# Binder variants against a DUF2170 domain-containing protein

Target, a DUF2170 domain-containing protein: MSQTAWTVRTLKAALDDAPGRGADELTARVLEGAEPVLLVTMHWQGDLEIFVSVSDQQIAASTLLWPVDEQKDRHAFNEFLLKAQKLVPLSNFGISAVGERDYYELFGEISTTSPIEEILIELRTLAENAIDAASDLRASFVPAA

Starting minibinder: SVRFLKKMLQRMVRQFRIALASEGVAGEFAGQVDRLQAIADGDPTEEEHDEAEAIVKEMMKHPKAKAYAAKNLMHFQIYRNAMNQ

Folding the sequences together gives this model.
Amino acid sequence: MSQTAWTVRTLKAALDDAPGRGADELTARVLEGAEPVLLVTMHWQGDLEIFVSVSDQQIAASTLLWPVDEQKDRHAFNEFLLKAQKLVPLSNFGISAVGERDYYELFGEISTTSPIEEILIELRTLAENAIDAASDLRASFVPAA
Amino acid sequence: SVRFLKKMLQRMVRQFRIALASEGVAGEFAGQVDRLQAIADGDPTEEEHDEAEAIVKEMMKHPKAKAYAAKNLMHFQIYRNAMNQ
């Protein structure tokens, strides 16, 4: 095999040394636990935190948006997200439980053998999409006419 | 939500250019992608929507552009349908 699958540790090292990134663009830290995850802080996008997990074949990147219980017109909004998310490049909407609250999230999935450059594109795109979702969709949803 | 969908369409077109560059064909399609970006950046008329779809359908004939162009066709169609709601 010409490319070895990433692990959390090798991915952190690759992000730390990635060609074409800004010196202060992001920080990556391993969060230990039953399954280690990578916490990537995107400093150029408002210190947005992205949680990155690595399994045998898949890297999953996720960032939390806002609690579901704060969203107006929840049923219509969720349907809008399900219908429109194919338009969102490299990201999908989801809902994750955090403690006793559900949160909207944006997440992306990419192969564990993807070049580091493609992983950087995923992280940057996810962060930009999350900022735009928070700016344009949170608390002010009106269904398309 | 119209503002958000427009930002997503614009971002998708920018990523289309990047994908074509990774395949070595960005120069070949630079004019077409410039036109797609201009349409996405504006307030497209029905004629401009027809034009964008025609551009991406023609690009689908090229083996290295086909899959990326198909995604762009879908995105322009989703955006168009959302505006007609």

All structures and binding effects here are computed, not measured.

## Ala82→Leu

The starting binder is the first template, the design a variant has to beat. Its Ala82, in helix 4, only grazes target Ala144. Is Ala82→Leu harmful or helpful?

Helpful, by prediction. Leu82 rests against target Ala84, so the longer side chain probably reaches nonpolar surface that alanine cannot. This variant becomes the template.

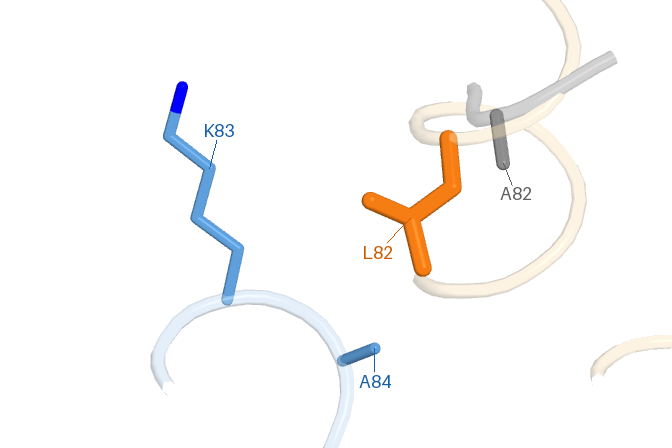
Ala82→Leu, with the old side chain gray, the new one orange, and target Lys83 and Ala84 blue. Throughout, dashed lines are the polar contacts of just the one model drawn; the discussion ignores those that don't recur across predictions.

## Met8→Val

Binder Met8, in helix 1, nestles against target Leu87, Val88, Pro89 and Asp132. Is binding gained or reduced with Met8→Val?

Predicted binding is greatly reduced, and no reliable bound arrangement emerges. Valine is short, branches next to the backbone and suits helices poorly, so it probably cannot fill methionine's place. Met8 stays.

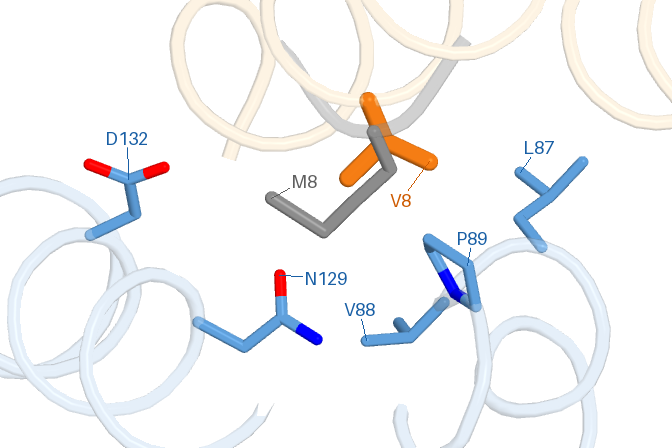
Met8→Val, with target Leu87, Val88, Pro89, Asn129 and Asp132.

## Arg3→Ala

Binder Arg3, early in helix 1, leans on target Asp136. Is Arg3→Ala deleterious to binding?

No, it is predicted to be neutral. Ala3 hardly reaches Asp136, and binder His75 loses its hydrogen bond to the backbone of target Lys86. Neither contact appears essential, but without a gain the template keeps Arg3.

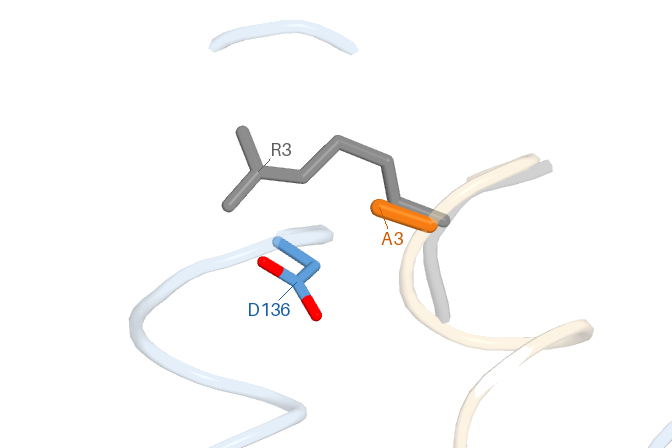
Arg3→Ala beside target Asp136.

## Arg3→Glu

Arg3→Glu reverses the charge of the binder residue lying against target Asp136. Does this change make a weaker binder?

Not weaker in the prediction, just about equivalent. Glu3 scarcely meets Asp136, which may limit repulsion. Elsewhere, binder Met12 gains contact with target Leu87 and Val88, while binder His75 loses its hydrogen bond to target Lys86. The template stands.

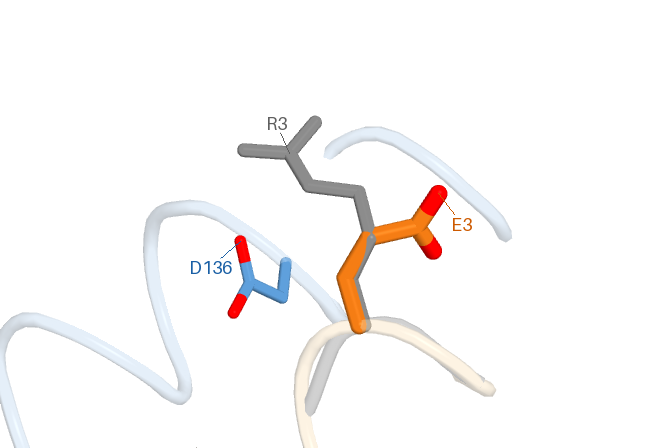
Arg3→Glu beside target Asp136.

## Gln15→Leu

In helix 1, binder Gln15 touches target Pro89 and hydrogen-bonds to Thr125. Is Gln15→Leu an upgrade?

Yes, a large predicted upgrade. Leu15 gives up the hydrogen bond but lies against both Pro89 and Leu90 of the target. Covering this nonpolar loop is probably worth more than a polar bond that water can also supply. The change joins Leu82 in the template.

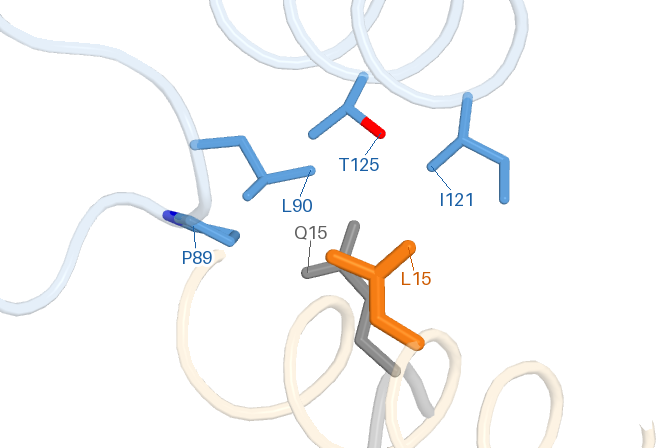
Gln15→Leu, with target Pro89, Leu90, Ile121 and Thr125.

## Lys7→Thr

Binder Lys7, in helix 1, forms salt bridges with target Asp132 and Asp136. Might the Lys7→Thr variant be expected to bind more poorly?

Yes, poorer binding is expected. Short, uncharged Thr7 only brushes the aspartates, and the missing salt bridges are the likely cost. Lys7 stays.

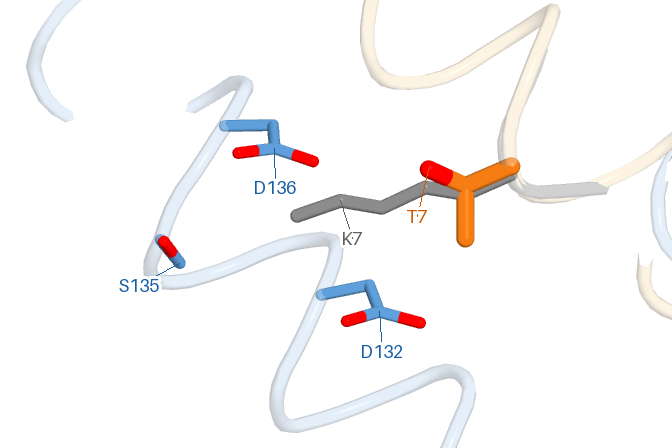
Lys7→Thr, with target Asp132, Ser135 and Asp136.

## Met8→Leu

Met8→Leu puts a similarly sized nonpolar residue where the binder meets target Leu87, Val88, Pro89 and Asp132. Is it harmful or helpful?

Very harmful, by prediction. The binder cannot be placed on the target with confidence, leaving no contacts to interpret. Nonpolar character alone seems insufficient, and the site may need methionine's flexible, unbranched shape. The template keeps Met8.

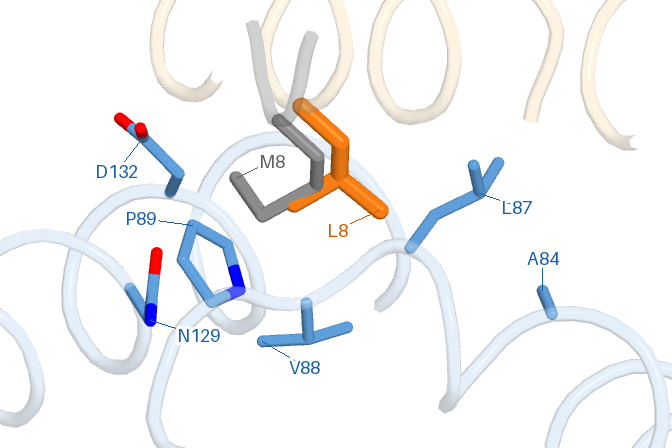
Met8→Leu, with target Ala84, Leu87, Val88, Pro89, Asn129 and Asp132.

## Tyr79→Val

Binder Tyr79, in helix 4, sits against target Leu87. Is binding gained or reduced with Tyr79→Val?

Reduced, in the model. Val79 still touches Leu87, but binder Leu5 loses contact with target Phe80. A smaller side chain may support the surrounding interface less well than a broad ring. Tyr79 stays.

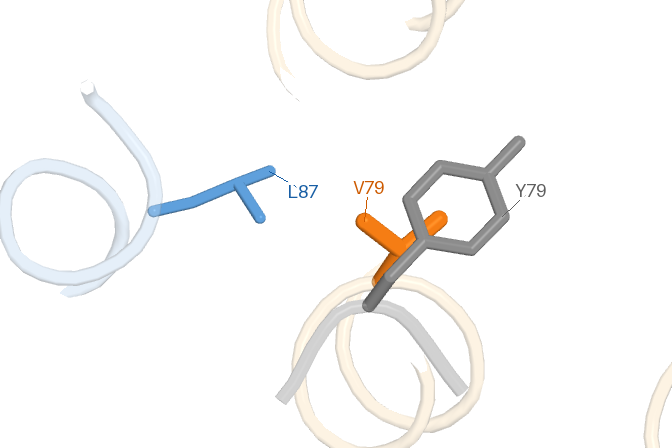
Tyr79→Val beside target Leu87.

## Arg3→Pro

Arg3→Pro replaces the binder arginine that touches target Asp136 with a residue that constrains the backbone. Is it deleterious to binding?

No, the computed effect is neutral. Pro3 makes little contact with Asp136. Proline disrupts the middle of a helix but is often accepted in the first turn, which may explain the tolerance. The template is unchanged.

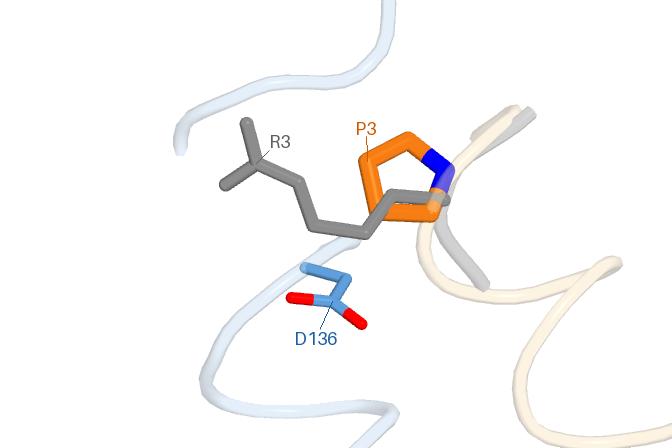
Arg3→Pro beside target Asp136.

## Tyr79→Arg

Tyr79→Arg exchanges the binder's aromatic ring against target Leu87 for a long, positive side chain. Does it make a weaker binder?

Yes, a much weaker binder is predicted. Arg79 still meets Leu87, so the contacts alone do not explain the drop. A flexible, charged group may be a poor cover for nonpolar leucine. The template retains Tyr79.

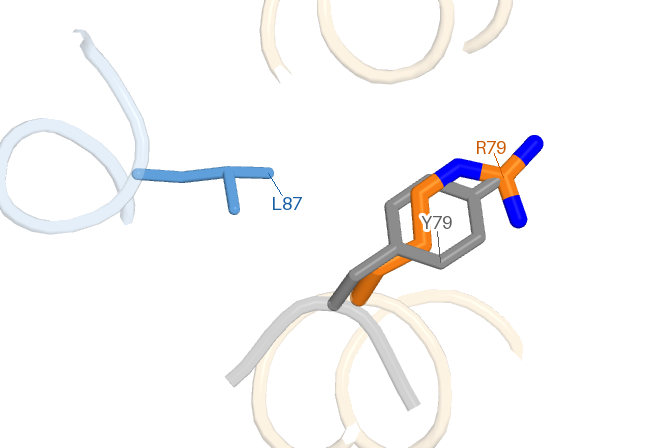
Tyr79→Arg beside target Leu87.

## Arg3→Lys

Arg3→Lys keeps a positive charge where the binder rests on target Asp136. Is it an upgrade?

No, the prediction is more of a sidegrade. Lys3 preserves the contact with Asp136 and apparently offers nothing beyond what arginine provides. Arg3 remains.

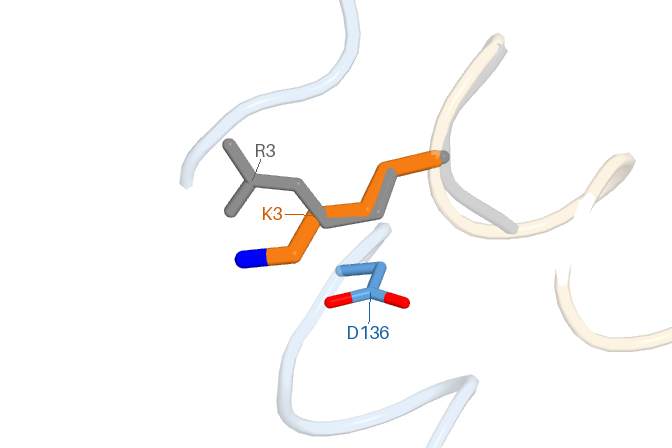
Arg3→Lys beside target Asp136.

## Arg3→Tyr

Arg3→Tyr places an aromatic ring where the binder's arginine meets target Asp136. Might this variant be expected to bind more poorly?

Yes, poorer binding is expected. Tyr3 only skims Asp136, but so do the tolerated alanine, glutamate and proline, so that cannot be the whole explanation. Perhaps a bulky ring fits awkwardly here. The change is dropped.

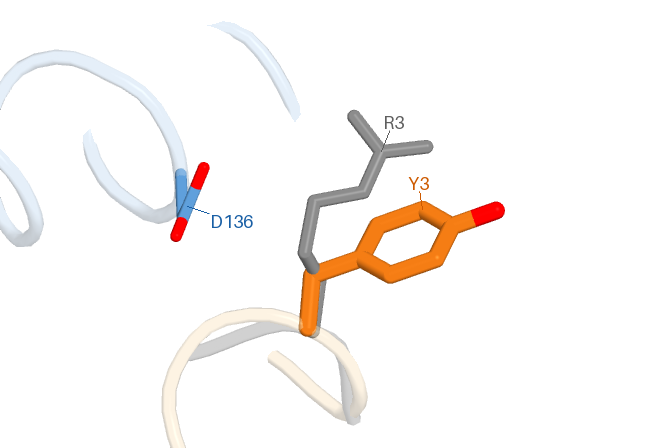
Arg3→Tyr beside target Asp136.

## Phe4→Trp

Binder Phe4, in helix 1, is tucked among target Val88, Phe93, Asp132, Ala133, Asp136 and Leu137. Is Phe4→Trp harmful or helpful?

Severely harmful, according to the prediction. Trp4 picks up target Phe80 and Ala84 but loses Ala133. Binder Arg3 gains a salt bridge to target Asp136, while binder Leu5 parts from target Phe80. The larger ring probably overfills the pocket and shifts its neighbours, so new contacts need not mean a better fit. Phe4 stays.

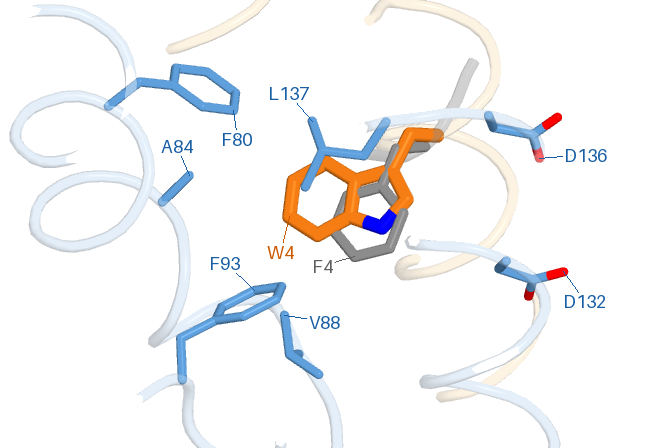
Phe4→Trp, with target Phe80, Ala84, Val88, Phe93, Asp132, Asp136 and Leu137.

## Lys7→Glu

Lys7→Glu reverses the binder charge that pairs with target Asp132 and Asp136. Is binding gained or reduced?

Modelled binding is reduced. The salt bridges vanish, and Glu7 brings a negative charge close to Asp132. Together with the threonine result, this suggests that the acidic patch prefers a positive partner. The template keeps Lys7.

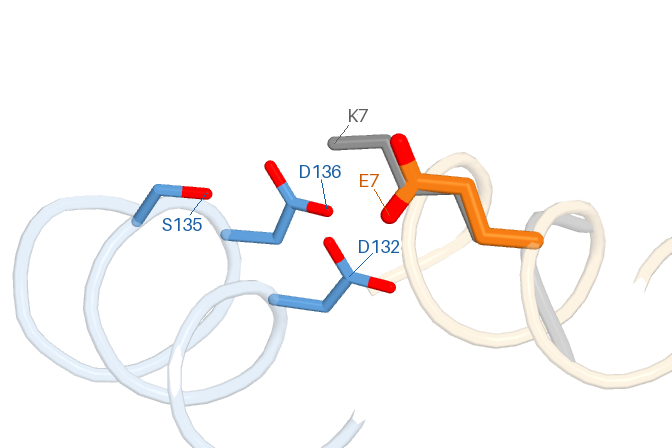
Lys7→Glu, with target Asp132, Ser135 and Asp136.

## Leu82→Phe

The template's Leu82, in helix 4, contacts target Ala84. Is Leu82→Phe deleterious to binding?

No, it is neutral in the model. Phe82 spreads across target Phe80, Lys83 and Ala84. The position seems to have room for a ring, though leucine may already capture most of the benefit. Leu82 stays.

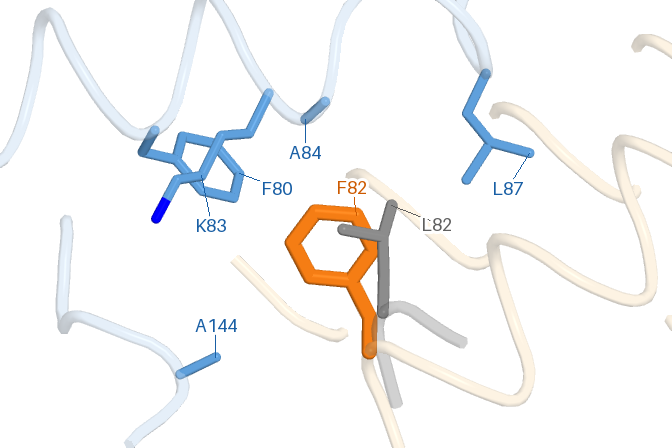
Leu82→Phe, with target Phe80, Lys83, Ala84, Leu87 and Ala144.

## Met12→Ala

Binder Met12, in helix 1, lies against target Pro89. Does Met12→Ala make a weaker binder?

Not weaker; it is predicted to be stronger, in fact. Ala12 hardly meets Pro89 and binder His75 loses its hydrogen bond to the backbone of target Lys86, but binder Leu9 now reaches target Leu87. Removing bulk may let helix 1 settle more snugly. This variant becomes the template.

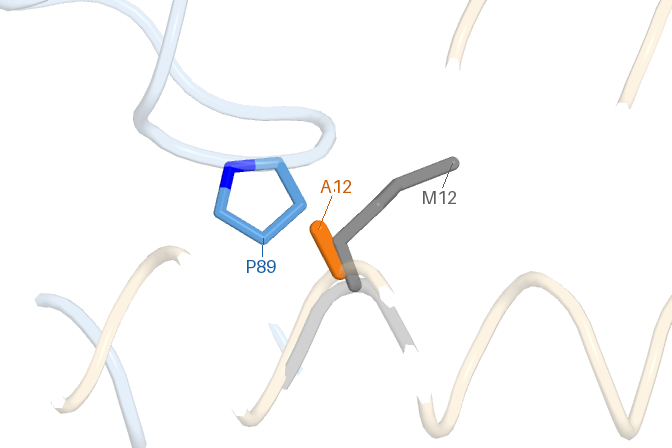
Met12→Ala beside target Pro89.

## What the target wants from a binder

The best design combines Ala82→Leu, Gln15→Leu and Met12→Ala. Its interface is modelled with confidence, and it is predicted to bind far better than the starting binder.

Its sequence: SVRFLKKMLQRAVRLFRIALASEGVAGEFAGQVDRLQAIADGDPTEEEHDEAEAIVKEMMKHPKAKAYAAKNLMHFQIYRNLMNQ

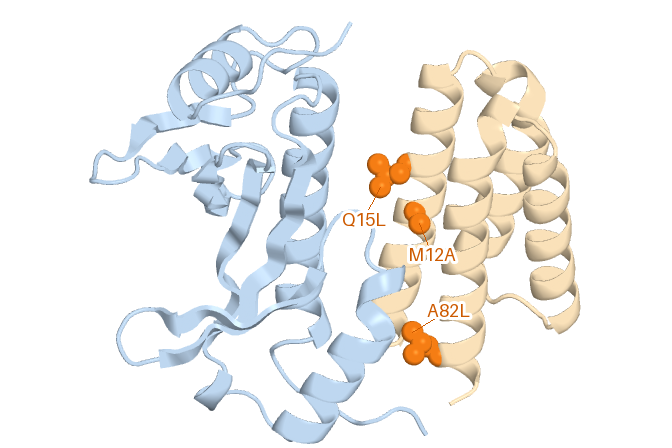
The final complex, with the target pale blue, the binder pale orange and the side chains that differ from the start as orange spheres.

The predictions favor a closely fitted nonpolar core on binder helix 1: Phe4 in the pocket by target Phe93, Met8 against target Leu87 to Pro89, and Leu15 over target Pro89 and Leu90, with a small alanine at binder position 12. On helix 4, they favor aromatic Tyr79 against target Leu87, and leucine or phenylalanine at position 82 against target Ala84.

Beside this core, they favor positive Lys7 facing target Asp132 and Asp136. Binder Arg11 also forms salt bridges, with target Glu128 and Asp132, although no variant tests it. Binder position 3 accepts varied chemistry.

In the binder, the predictions argue most strongly against tryptophan at position 4, branched valine or leucine at 8, and arginine at 79. They also disfavor valine at 79, loss of the positive charge at 7, and tyrosine at 3.